# An antibody interface on acidic phospholipase A2 PL-I

A tryptophan, the first of two adjacent ones in a helix, is the landmark of this site on acidic phospholipase A2 PL-I from Walterinnesia aegyptia. The binder is an antibody Fv with a heavy chain (HC) and a light chain (LC). All structures and binding outcomes here are computed predictions, not measurements.

Target sequence: HLGQFNNMIKCTIPGSTPWWDFSDYGCYCGYGGSGTPVDQLDRCCQTHDNCYTEAQKFSGCSPYTRKYSYECSEGTLTCKSDNDECAAFVCNCDRSAAICFARAPYNSNNVDIDLEAHCQ

Starting design: VH: QVQLVQSGAEVKKPGSSVKVSCKASGYSFRRYDLSWVRQAPGQGLEWIGGIIQLFGLINYNAKFQGRVTITVDKSTTTAYMELSSLRSEDTAVYFCARIDRSDDIGKLDVWGQGTTVTVSS VL: DIQMTQSPSSLSASVGDRVTITCKASQSIDDNLAWYQQKPGKAPKFLIYADGSRASGVPDRFSGSGSGTDFTLTISSLQPEDFATYFCQQDDFVSITFGQGTKLEIK

Modelled complex:
């Protein structure tokens, strides 16, 4: 669920405050979800959004609320084998995004952009 | 100064709708989530719904299924909560509150003054 | 949905007493719990997290503890201004749930 995703990001980016850092970035990170992603980090968010859309195709699968089993050990994220199909899928959506965020440059110019001007 | 200022008290008839506004000022609006909470006379606090900035989501308490709509005007930093098909049980004080998640434990750290909505025939 | 159950519903105590209010979640919420104080006619005020981290200006007689499903707010020596209603609250990034409240009254 969303709280677990937040903690995954803290695992891959120690010292981050993910809700604070990623809630209003580019066209896809946080509010919004249209247009051409503005950079690599925004593409990470777009991919995660699309992954959640695919997760919702499983019967009774809510990616925002579905608890899954995962482990963070010394910056290494692992989705455990005791997840059902929905939980495993959502866990991997979140894991892939957390890894993607860690390697993408963070450009402060893309915080709080004008969505109407840039995300058409 | 961080502030949430709500619209004034309303008296409504059963079956009608109410729309309460919440004007935010003094902080970076998009960096904080926002929540609507109500309190009926002599009762506890009840979460209605809120805005989750990380995913651009508006989420609702299932209890209000189909009757509540939360919207945001980012240009005026104003949130709105509209509750339709009003019943006498909806008589309450309605609060908006800012959710601070910078500590990763969400807290409602700033509250509006409350808007009294009275539903009576 | 997560349910939050507070105990007791009301409590009478004297200035100087030590009081304990508990909050139980229907499923694990890790440490994601906050306590609020509400005085009549006022909006609630954030007090303290489950891990003991207090809001600015909250005196150290307020302490919070617990994780998982069982949480405790303790007031070590009641002052006249502490007579109020107290709520616990969970936030799982999806929904917010409050306990039903504990009214703390002067004896």
């Amino acid at each position: 669920h969303l709280g677990q995703f937040n903690n995954m990001i803290k695992c891959t980016i120690p010292g981050s405050t993910p809700w604070w850092d990623f809630s209003d970035y580019g066209c896809y990170c946080g509010y919004g979800g249209s247009g051409t992603p503005v950079d690599q980090l925004d593409r990470c968010c777009q991919t995660h959004d699309n992954c959640y859309t695919e997760a919702q195709k499983f019967s009774g699968c809510s990616p925002y609320t579905r608890k899954y089993s995962y482990e963070c050990s010394e910056g290494t994220l692992t989705c455990k084998s005791d997840n059902d199909e929905c939980a495993a899928f959502v866990c991997n959506c979140d894991r892939s995004a957390a890894i993607c965020f860690a390697r993408a440059p963070y450009n402060s110019n893309n915080v709080d952009i004008d969505l109407e001007a840039h995300c058409q | 100064q961080v502030q949430l200022v709500q619209s004034g008290a309303e008296v409504k008839k059963p079956g009608s709708s109410v729309k309460v506004s919440c004007k935010a000022s003094g902080y970076s609006f998009r960096r904080y989530d926002l929540s609507w909470v109500r309190q009926a006379p002599g009762q506890g606090l009840e979460w209605i719904g809120g805005i989750i900035q990380l995913f651009g989501l508006i989420n609702y308490n299932a209890k209000f299924q189909g009757r509540v709509t939360i919207t945001v005007d980012k240009s005026t930093t104003t949130a709105y909560m509209e509750l339709s098909s009003l019943r006498s049980e909806d008589t309450a004080v309605y609060f908006c509150a800012r959710i601070d998640r910078s500590d990763d434990i969400g807290k409602l750290d700033v509250w509006g003054q409350g808007t009294t909505v009275t539903v009576s025939s | 949905d997560i349910q939050m159950t507070q105990s007791p519903s009301s409590l009478s105590a004297s200035v100087g007493d030590r009081v304990t209010i508990t909050c139980k979640a229907s499923q694990s919420i890790d440490d994601n719990l906050a306590w609020y104080q509400q005085k009549p006619g006022k909006a609630p005020k954030f007090l303290i997290y489950a891990d003991g981290s207090r809001a600015s200006g909250v005196p150290d007689r307020f302490s919070g503890s617990g994780s998982g499903t069982d949480f405790t707010l303790t007031i070590s020596s009641l002052q006249p201004e502490d007579f109020a209603t107290y709520f616990c609250q969970q936030d799982d990034f999806v929904s917010i749930t409050f306990g039903q409240g504990t009214k703390l009254e002067i004896k």

Numbering is sequential along each chain. Binder residues are marked HC or LC, and unmarked residues belong to the target.

At the start, the landmark Trp19 meets HC Leu54, HC Arg101 and LC Phe93, while Trp20 lies against HC Arg31, HC Tyr32 and HC Ser102. HC Arg30 forms salt bridges with Asp24 and Asp112. Each round edits the current lead, the best design so far.

## Around the tryptophan pair

What happens with HC glycine 56 to alanine and LC phenylalanine 93 to leucine? Little change is expected, so the starting design remains the current lead. HC position 56, in CDR-H2, only grazes Tyr31 either way. In CDR-L3, leucine meets Leu2, Gly3, Asn6 and Trp19 just as phenylalanine does, suggesting that this patch accepts a nonaromatic hydrophobic group.

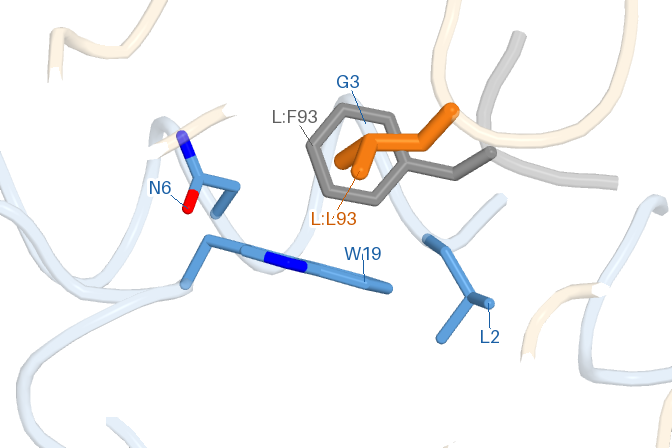
LC phenylalanine 93 to leucine, with the old side chain gray, the new one orange, and target Leu2, Gly3, Asn6 and Trp19 blue. These views use one predicted model apiece and draw its polar contacts as dashes; the description keeps to bonds found in a majority of the models.

How does CDR-H3 respond to HC aspartate 100 to asparagine and HC serine 102 to arginine? The pair is expected to help, and both edits enter the current lead. HC position 100 has no stable target contact before or after, while the arginine takes over from serine against Trp20. HC Arg31 now rests on Asp24, and HC Asp104 trades its bonds to Asn6 and Lys10 for a hydrogen bond to the Trp19 backbone. Arginine suits an aromatic face, and both edits make the loop less negative toward an acidic target, so either could contribute.

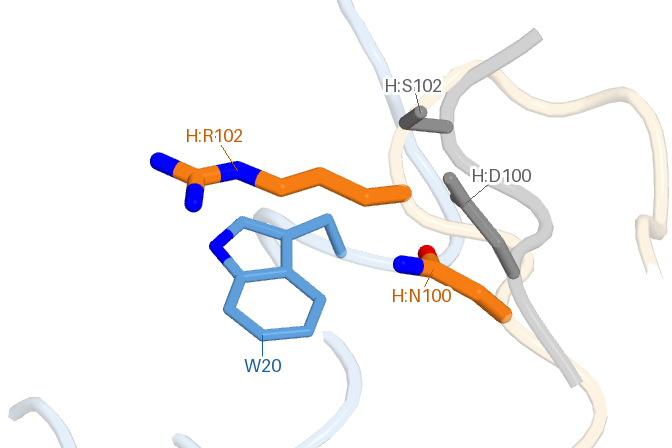
HC serine 102 to arginine and HC aspartate 100 to asparagine, with target Trp20.

## CDR-H1 and the acidic patch

What follows from HC arginine 30 to lysine with LC glutamine 27 to arginine? The expected effect is about neutral, and neither edit is kept. Lysine loses the salt bridges to Asp24 and Asp112, and in CDR-L1 a hydrogen bond to Lys67 gives way to two positive charges close together. Both changes look unfavorable, so the contacts do not explain the result.

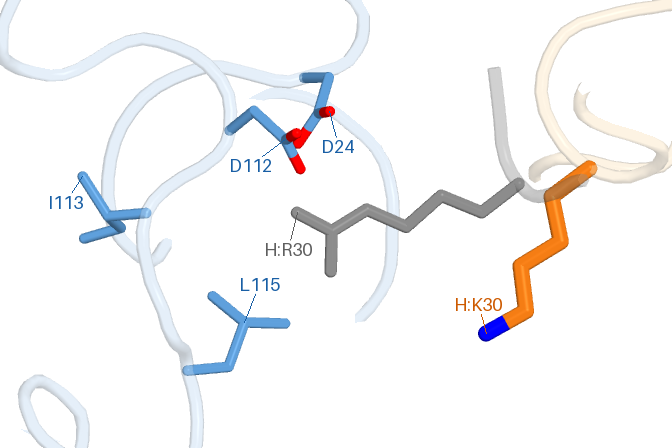
HC arginine 30 to lysine, with target Asp24, Asp112, Ile113 and Leu115.

What about HC arginine 31 to aspartate and HC tyrosine 32 to leucine? This is expected to hurt badly. The arginine lies on Trp20, hydrogen-bonds to its backbone and pairs with Asp24, whereas aspartate only brushes Trp20. Leucine loses the tyrosine's contact with that same residue. Uncovering the tryptophan and bringing negative charge near Asp24 probably both cost something.

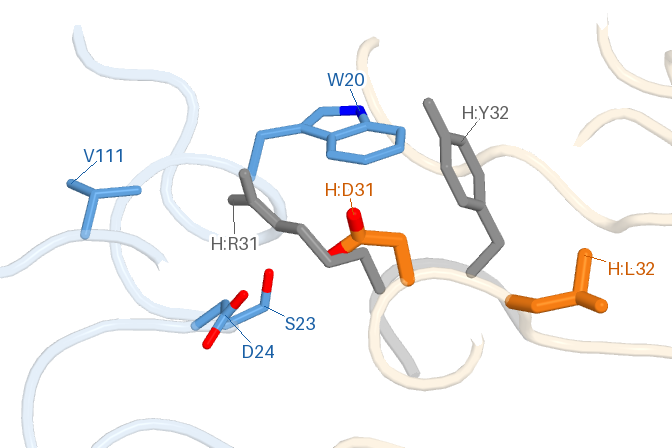
HC arginine 31 to aspartate and HC tyrosine 32 to leucine, with target Trp20, Ser23, Asp24 and Val111.

## CDR-L3 and the target's amino terminus

How does HC leucine 57 to valine fare alongside LC phenylalanine 93 to leucine? The combination is expected to hurt and is dropped. Valine actually makes fuller contact with Tyr64, but LC Leu93 lets go of Leu2 while keeping Gly3, Asn6 and Trp19. The same LC edit appears in a neutral pair in the first round, so the cost may come from the valine or from the changed background.

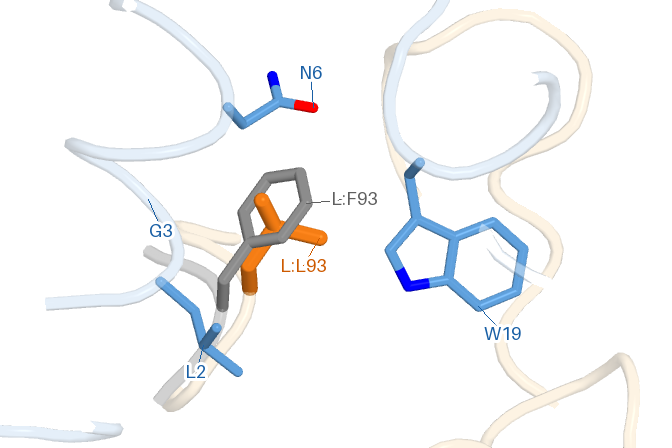
LC phenylalanine 93 to leucine, with target Leu2, Gly3, Asn6 and Trp19.

What if HC arginine 30 to lysine comes with LC aspartate 92 to tyrosine? Together they are expected to hurt greatly. This time lysine keeps both salt bridges. Tyrosine settles against His1, where aspartate only skims His1 and Gly3. Since the lysine is tolerated in an earlier pairing, suspicion falls on the tyrosine, perhaps for adding bulk or removing a negative charge near the target's amino terminus.

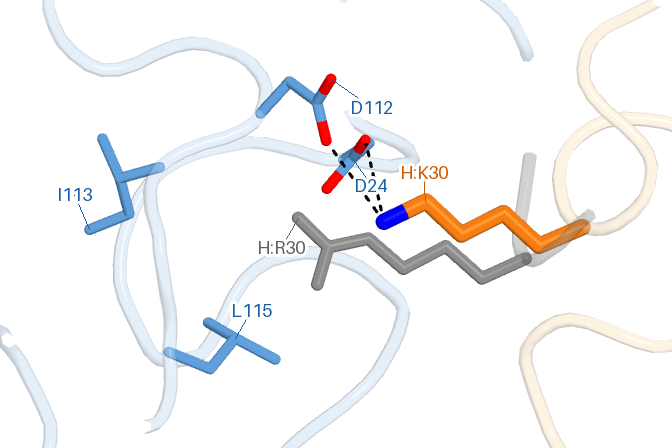
HC arginine 30 to lysine, beside target Asp24, Asp112, Ile113 and Leu115.

## The heavy-chain loops over Trp19 and Trp20

What comes of HC isoleucine 52 to leucine and HC arginine 102 to asparagine? They are expected to hurt severely. Isoleucine rests on Trp19, but leucine leaves it and hardly reaches Leu2. Asparagine stays on Trp20 and even adds a hydrogen bond. That bond apparently cannot make up for the lost Trp19 packing, the lost positive charge, or both.

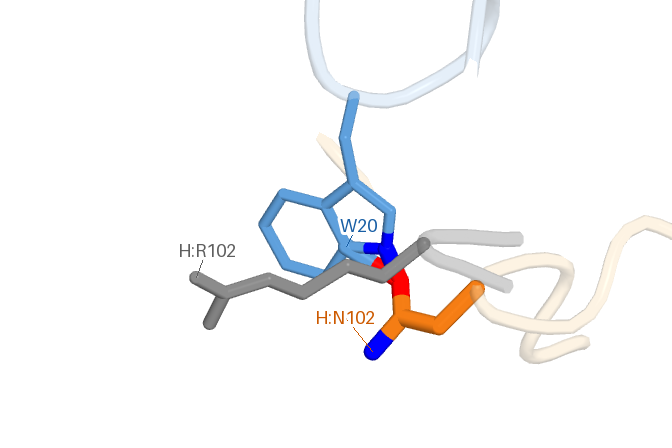
HC arginine 102 to asparagine, with target Trp20.

How do HC arginine 31 to threonine and HC aspartate 33 to isoleucine perform? This round is expected to hurt a great deal. The variant cannot be placed reliably on the target, so its contacts are unknown. The arginine's hold on Trp20 and Asp24 seems a larger sacrifice than the aspartate's faint touch on Trp19, though the two edits cannot be separated.

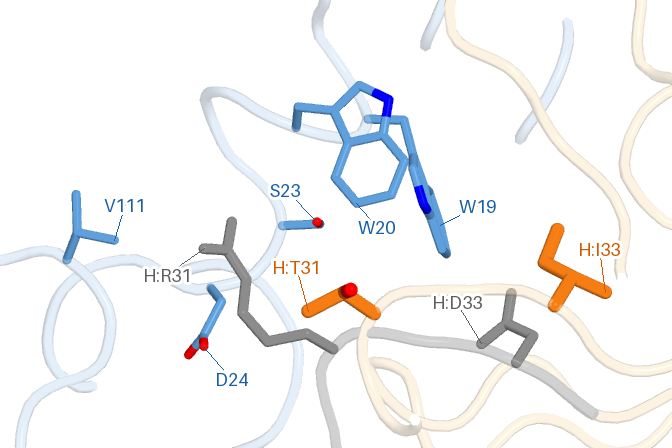
HC arginine 31 to threonine and HC aspartate 33 to isoleucine, with target Trp19, Trp20, Ser23, Asp24 and Val111.

Where do HC aspartate 33 to methionine and HC isoleucine 52 to tyrosine take the design? They are expected to hurt, and the current lead stands. Methionine finds no lasting contact, and tyrosine lies against Leu2 instead of Trp19. Both positions thus lose touch with Trp19, which suggests that fit matters more here than added hydrophobic bulk.

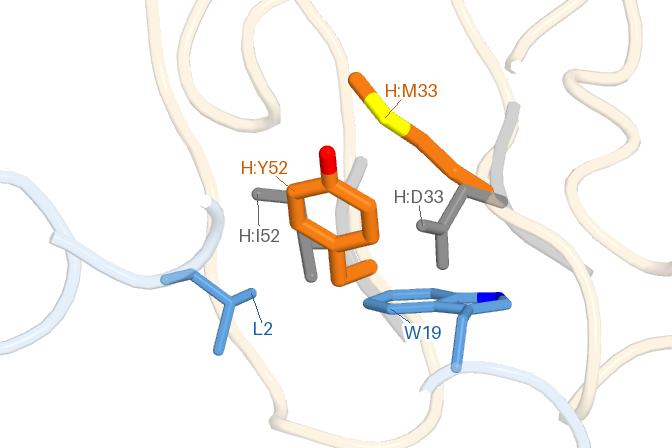
HC isoleucine 52 to tyrosine and HC aspartate 33 to methionine, with target Leu2 and Trp19.

What is the effect of HC arginine 30 to glycine with HC arginine 101 to proline? It is expected to hurt heavily. The edits remove one side chain that bridges Asp24 and Asp112 and another that covers Trp19, and no dependable model of the complex emerges. Besides costing two positive charges, glycine and proline may alter the shapes of their loops.

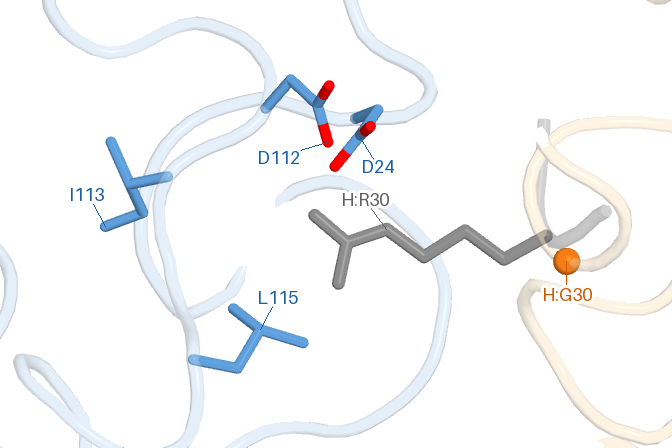
HC arginine 30 to glycine, with the variant overlaid on the earlier design's pose beside target Asp24, Asp112, Ile113 and Leu115.

What do HC arginine 31 to phenylalanine and HC glutamine 53 to tryptophan bring? The two aromatic edits are expected to hurt. Phenylalanine touches Trp20, Asp24 and Val111, but its ring cannot form the arginine's salt bridge or hydrogen bond. Tryptophan turns a glancing contact with Tyr31 into packing and a backbone hydrogen bond. The lost polar interactions plausibly outweigh these gains.

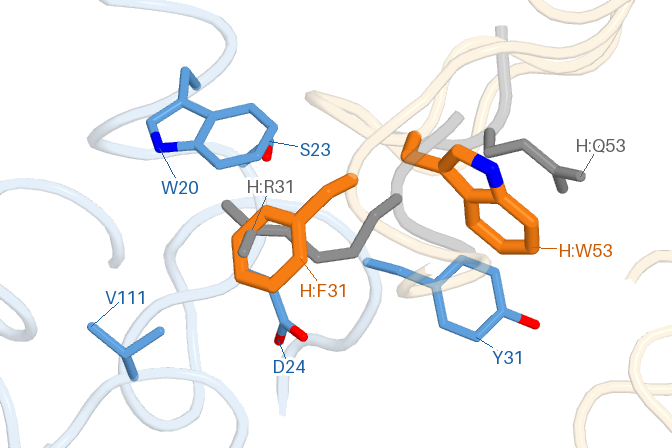
HC arginine 31 to phenylalanine and HC glutamine 53 to tryptophan, with target Trp20, Ser23, Asp24, Tyr31 and Val111.

And HC arginine 102 to isoleucine with LC valine 94 to asparagine? This pair is expected to hurt sharply. Isoleucine still meets Trp20 but carries no charge, and asparagine keeps the valine's contact with Thr65 while losing His1. A branched residue may sit poorly in CDR-H3, or a polar one in CDR-L3, but the modest contact changes do not explain so large a drop.

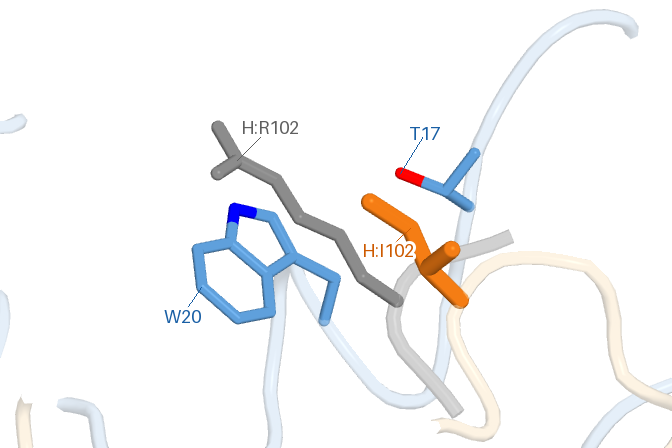
HC arginine 102 to isoleucine, with target Thr17 and Trp20.

## CDR-H2 beside Ser23, and CDR-H3

What results from HC leucine 54 to lysine and HC arginine 102 to serine? No real difference is expected, and the current lead is unchanged. Lysine lies against Ser23 as leucine does, and serine maintains contact with Trp20. Arginine is therefore not indispensable at HC position 102, although the new lysine may be compensating for its charge.

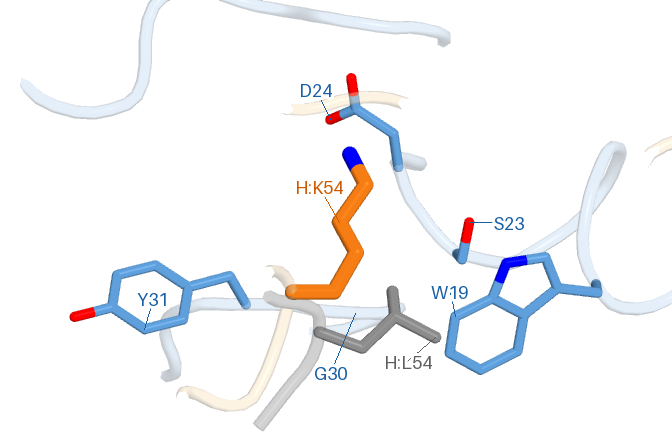
HC leucine 54 to lysine, with target Trp19, Ser23, Asp24, Gly30 and Tyr31.

How does the design take HC leucine 54 to alanine and HC isoleucine 105 to proline? These edits are expected to help, and both are carried forward. Leucine contacts only Ser23, yet the smaller alanine reaches Ser23, Gly30 and Tyr31, and the backbone of HC Arg30 gains a hydrogen bond to Tyr31. A shorter side chain probably lets the loop settle closer. HC position 105 has no stable target contact in either form, but proline could contribute by stiffening CDR-H3.

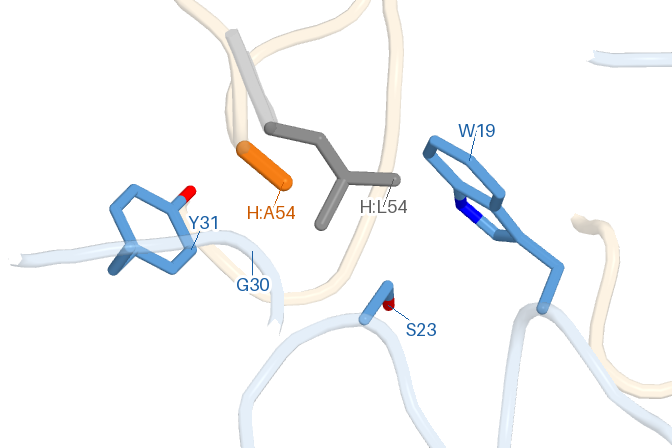
HC leucine 54 to alanine, with target Trp19, Ser23, Gly30 and Tyr31.

## The surface from Trp19 to Tyr64

What happens with HC aspartate 103 to histidine and LC phenylalanine 93 to tryptophan? This round is expected to help, and the variant becomes the current lead. Tryptophan meets the same Leu2, Gly3, Asn6 and Trp19 with a broader ring. Trp19 gains HC Tyr32, HC Arg102 and a hydrogen bond with HC Asp33, while losing HC Ile52 and HC Phe55. The larger ring may fill the patch better. Histidine, like the aspartate before it, holds no target contact, but removing a negative charge could also matter.

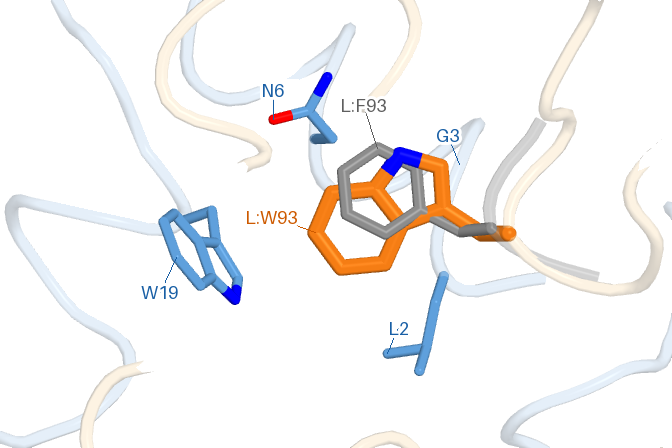
LC phenylalanine 93 to tryptophan, with target Leu2, Gly3, Asn6 and Trp19.

What about HC leucine 57 to arginine with HC asparagine 59 to tyrosine? These CDR-H2 edits are expected to hurt and are set aside. Arginine preserves the contact with Tyr64, while tyrosine loses the asparagine's light touch on Thr65. Farther away, HC Tyr32 and HC Asp33 release Trp19, so the larger side chains may shift how the antibody sits.

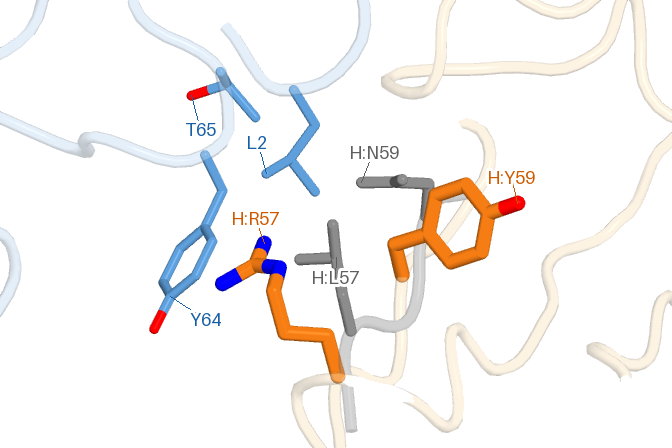
HC leucine 57 to arginine and HC asparagine 59 to tyrosine, with target Leu2, Tyr64 and Thr65.

How do HC tyrosine 32 to valine and HC alanine 54 to methionine turn out? They are expected to hurt badly, and neither is kept. Valine loses the tyrosine's packing against both tryptophans. Methionine reaches Phe5 and Pro18 and makes a backbone hydrogen bond with Gly30, but gives up the alanine's packing on Ser23, Gly30 and Tyr31. The missing ring and a displaced loop are both plausible causes.

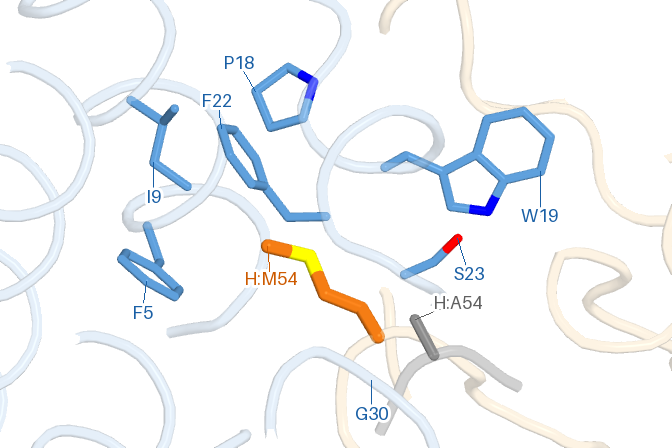
HC alanine 54 to methionine, with the old binder overlaid on the new pose among target Phe5, Ile9, Pro18, Trp19, Phe22, Ser23 and Gly30.

## The whole interface

The best design overall is the one formed in round 15: VH: QVQLVQSGAEVKKPGSSVKVSCKASGYSFRRYDLSWVRQAPGQGLEWIGGIIQAFGLINYNAKFQGRVTITVDKSTTTAYMELSSLRSEDTAVYFCARINRRHDPGKLDVWGQGTTVTVSS VL: DIQMTQSPSSLSASVGDRVTITCKASQSIDDNLAWYQQKPGKAPKFLIYADGSRASGVPDRFSGSGSGTDFTLTISSLQPEDFATYFCQQDDWVSITFGQGTKLEIK

It carries HC Ala54, HC Asn100, HC Arg102, HC His103, HC Pro105 and LC Trp93. It is predicted to be far better than the starting design, and its interface is modelled with confidence.

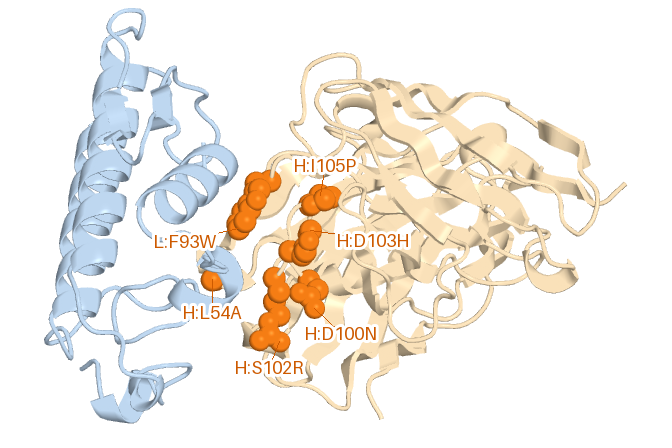
The final complex, with the target pale blue, the binder pale orange, and side chains that differ from the start as orange spheres.

The predictions favor a binder that surrounds Trp19 and Trp20 with aromatic rings and arginines: HC Arg31, HC Tyr32, HC Arg101, HC Arg102 and LC Trp93. They also favor a positive side chain at HC position 30 facing Asp24 and Asp112, and a small one at HC position 54 against Ser23, Gly30 and Tyr31. Hydrophobic HC Phe55, HC Leu57 and LC Val94 cover Leu2, Tyr64 and Thr65. The preferred CDR-H3 is less acidic than at the start, though it keeps HC Asp104 for Asn6 and Lys10.

The predictions disfavor every variant that replaces HC Arg31, HC Tyr32, HC Asp33, HC Ile52 or HC Leu57, as well as those with LC Tyr92 or LC Asn94. Because the edits come in pairs, each single-position preference is an inference. Across the rounds, the predictions favor keeping the two tryptophans covered over adding bulk to reach new contacts.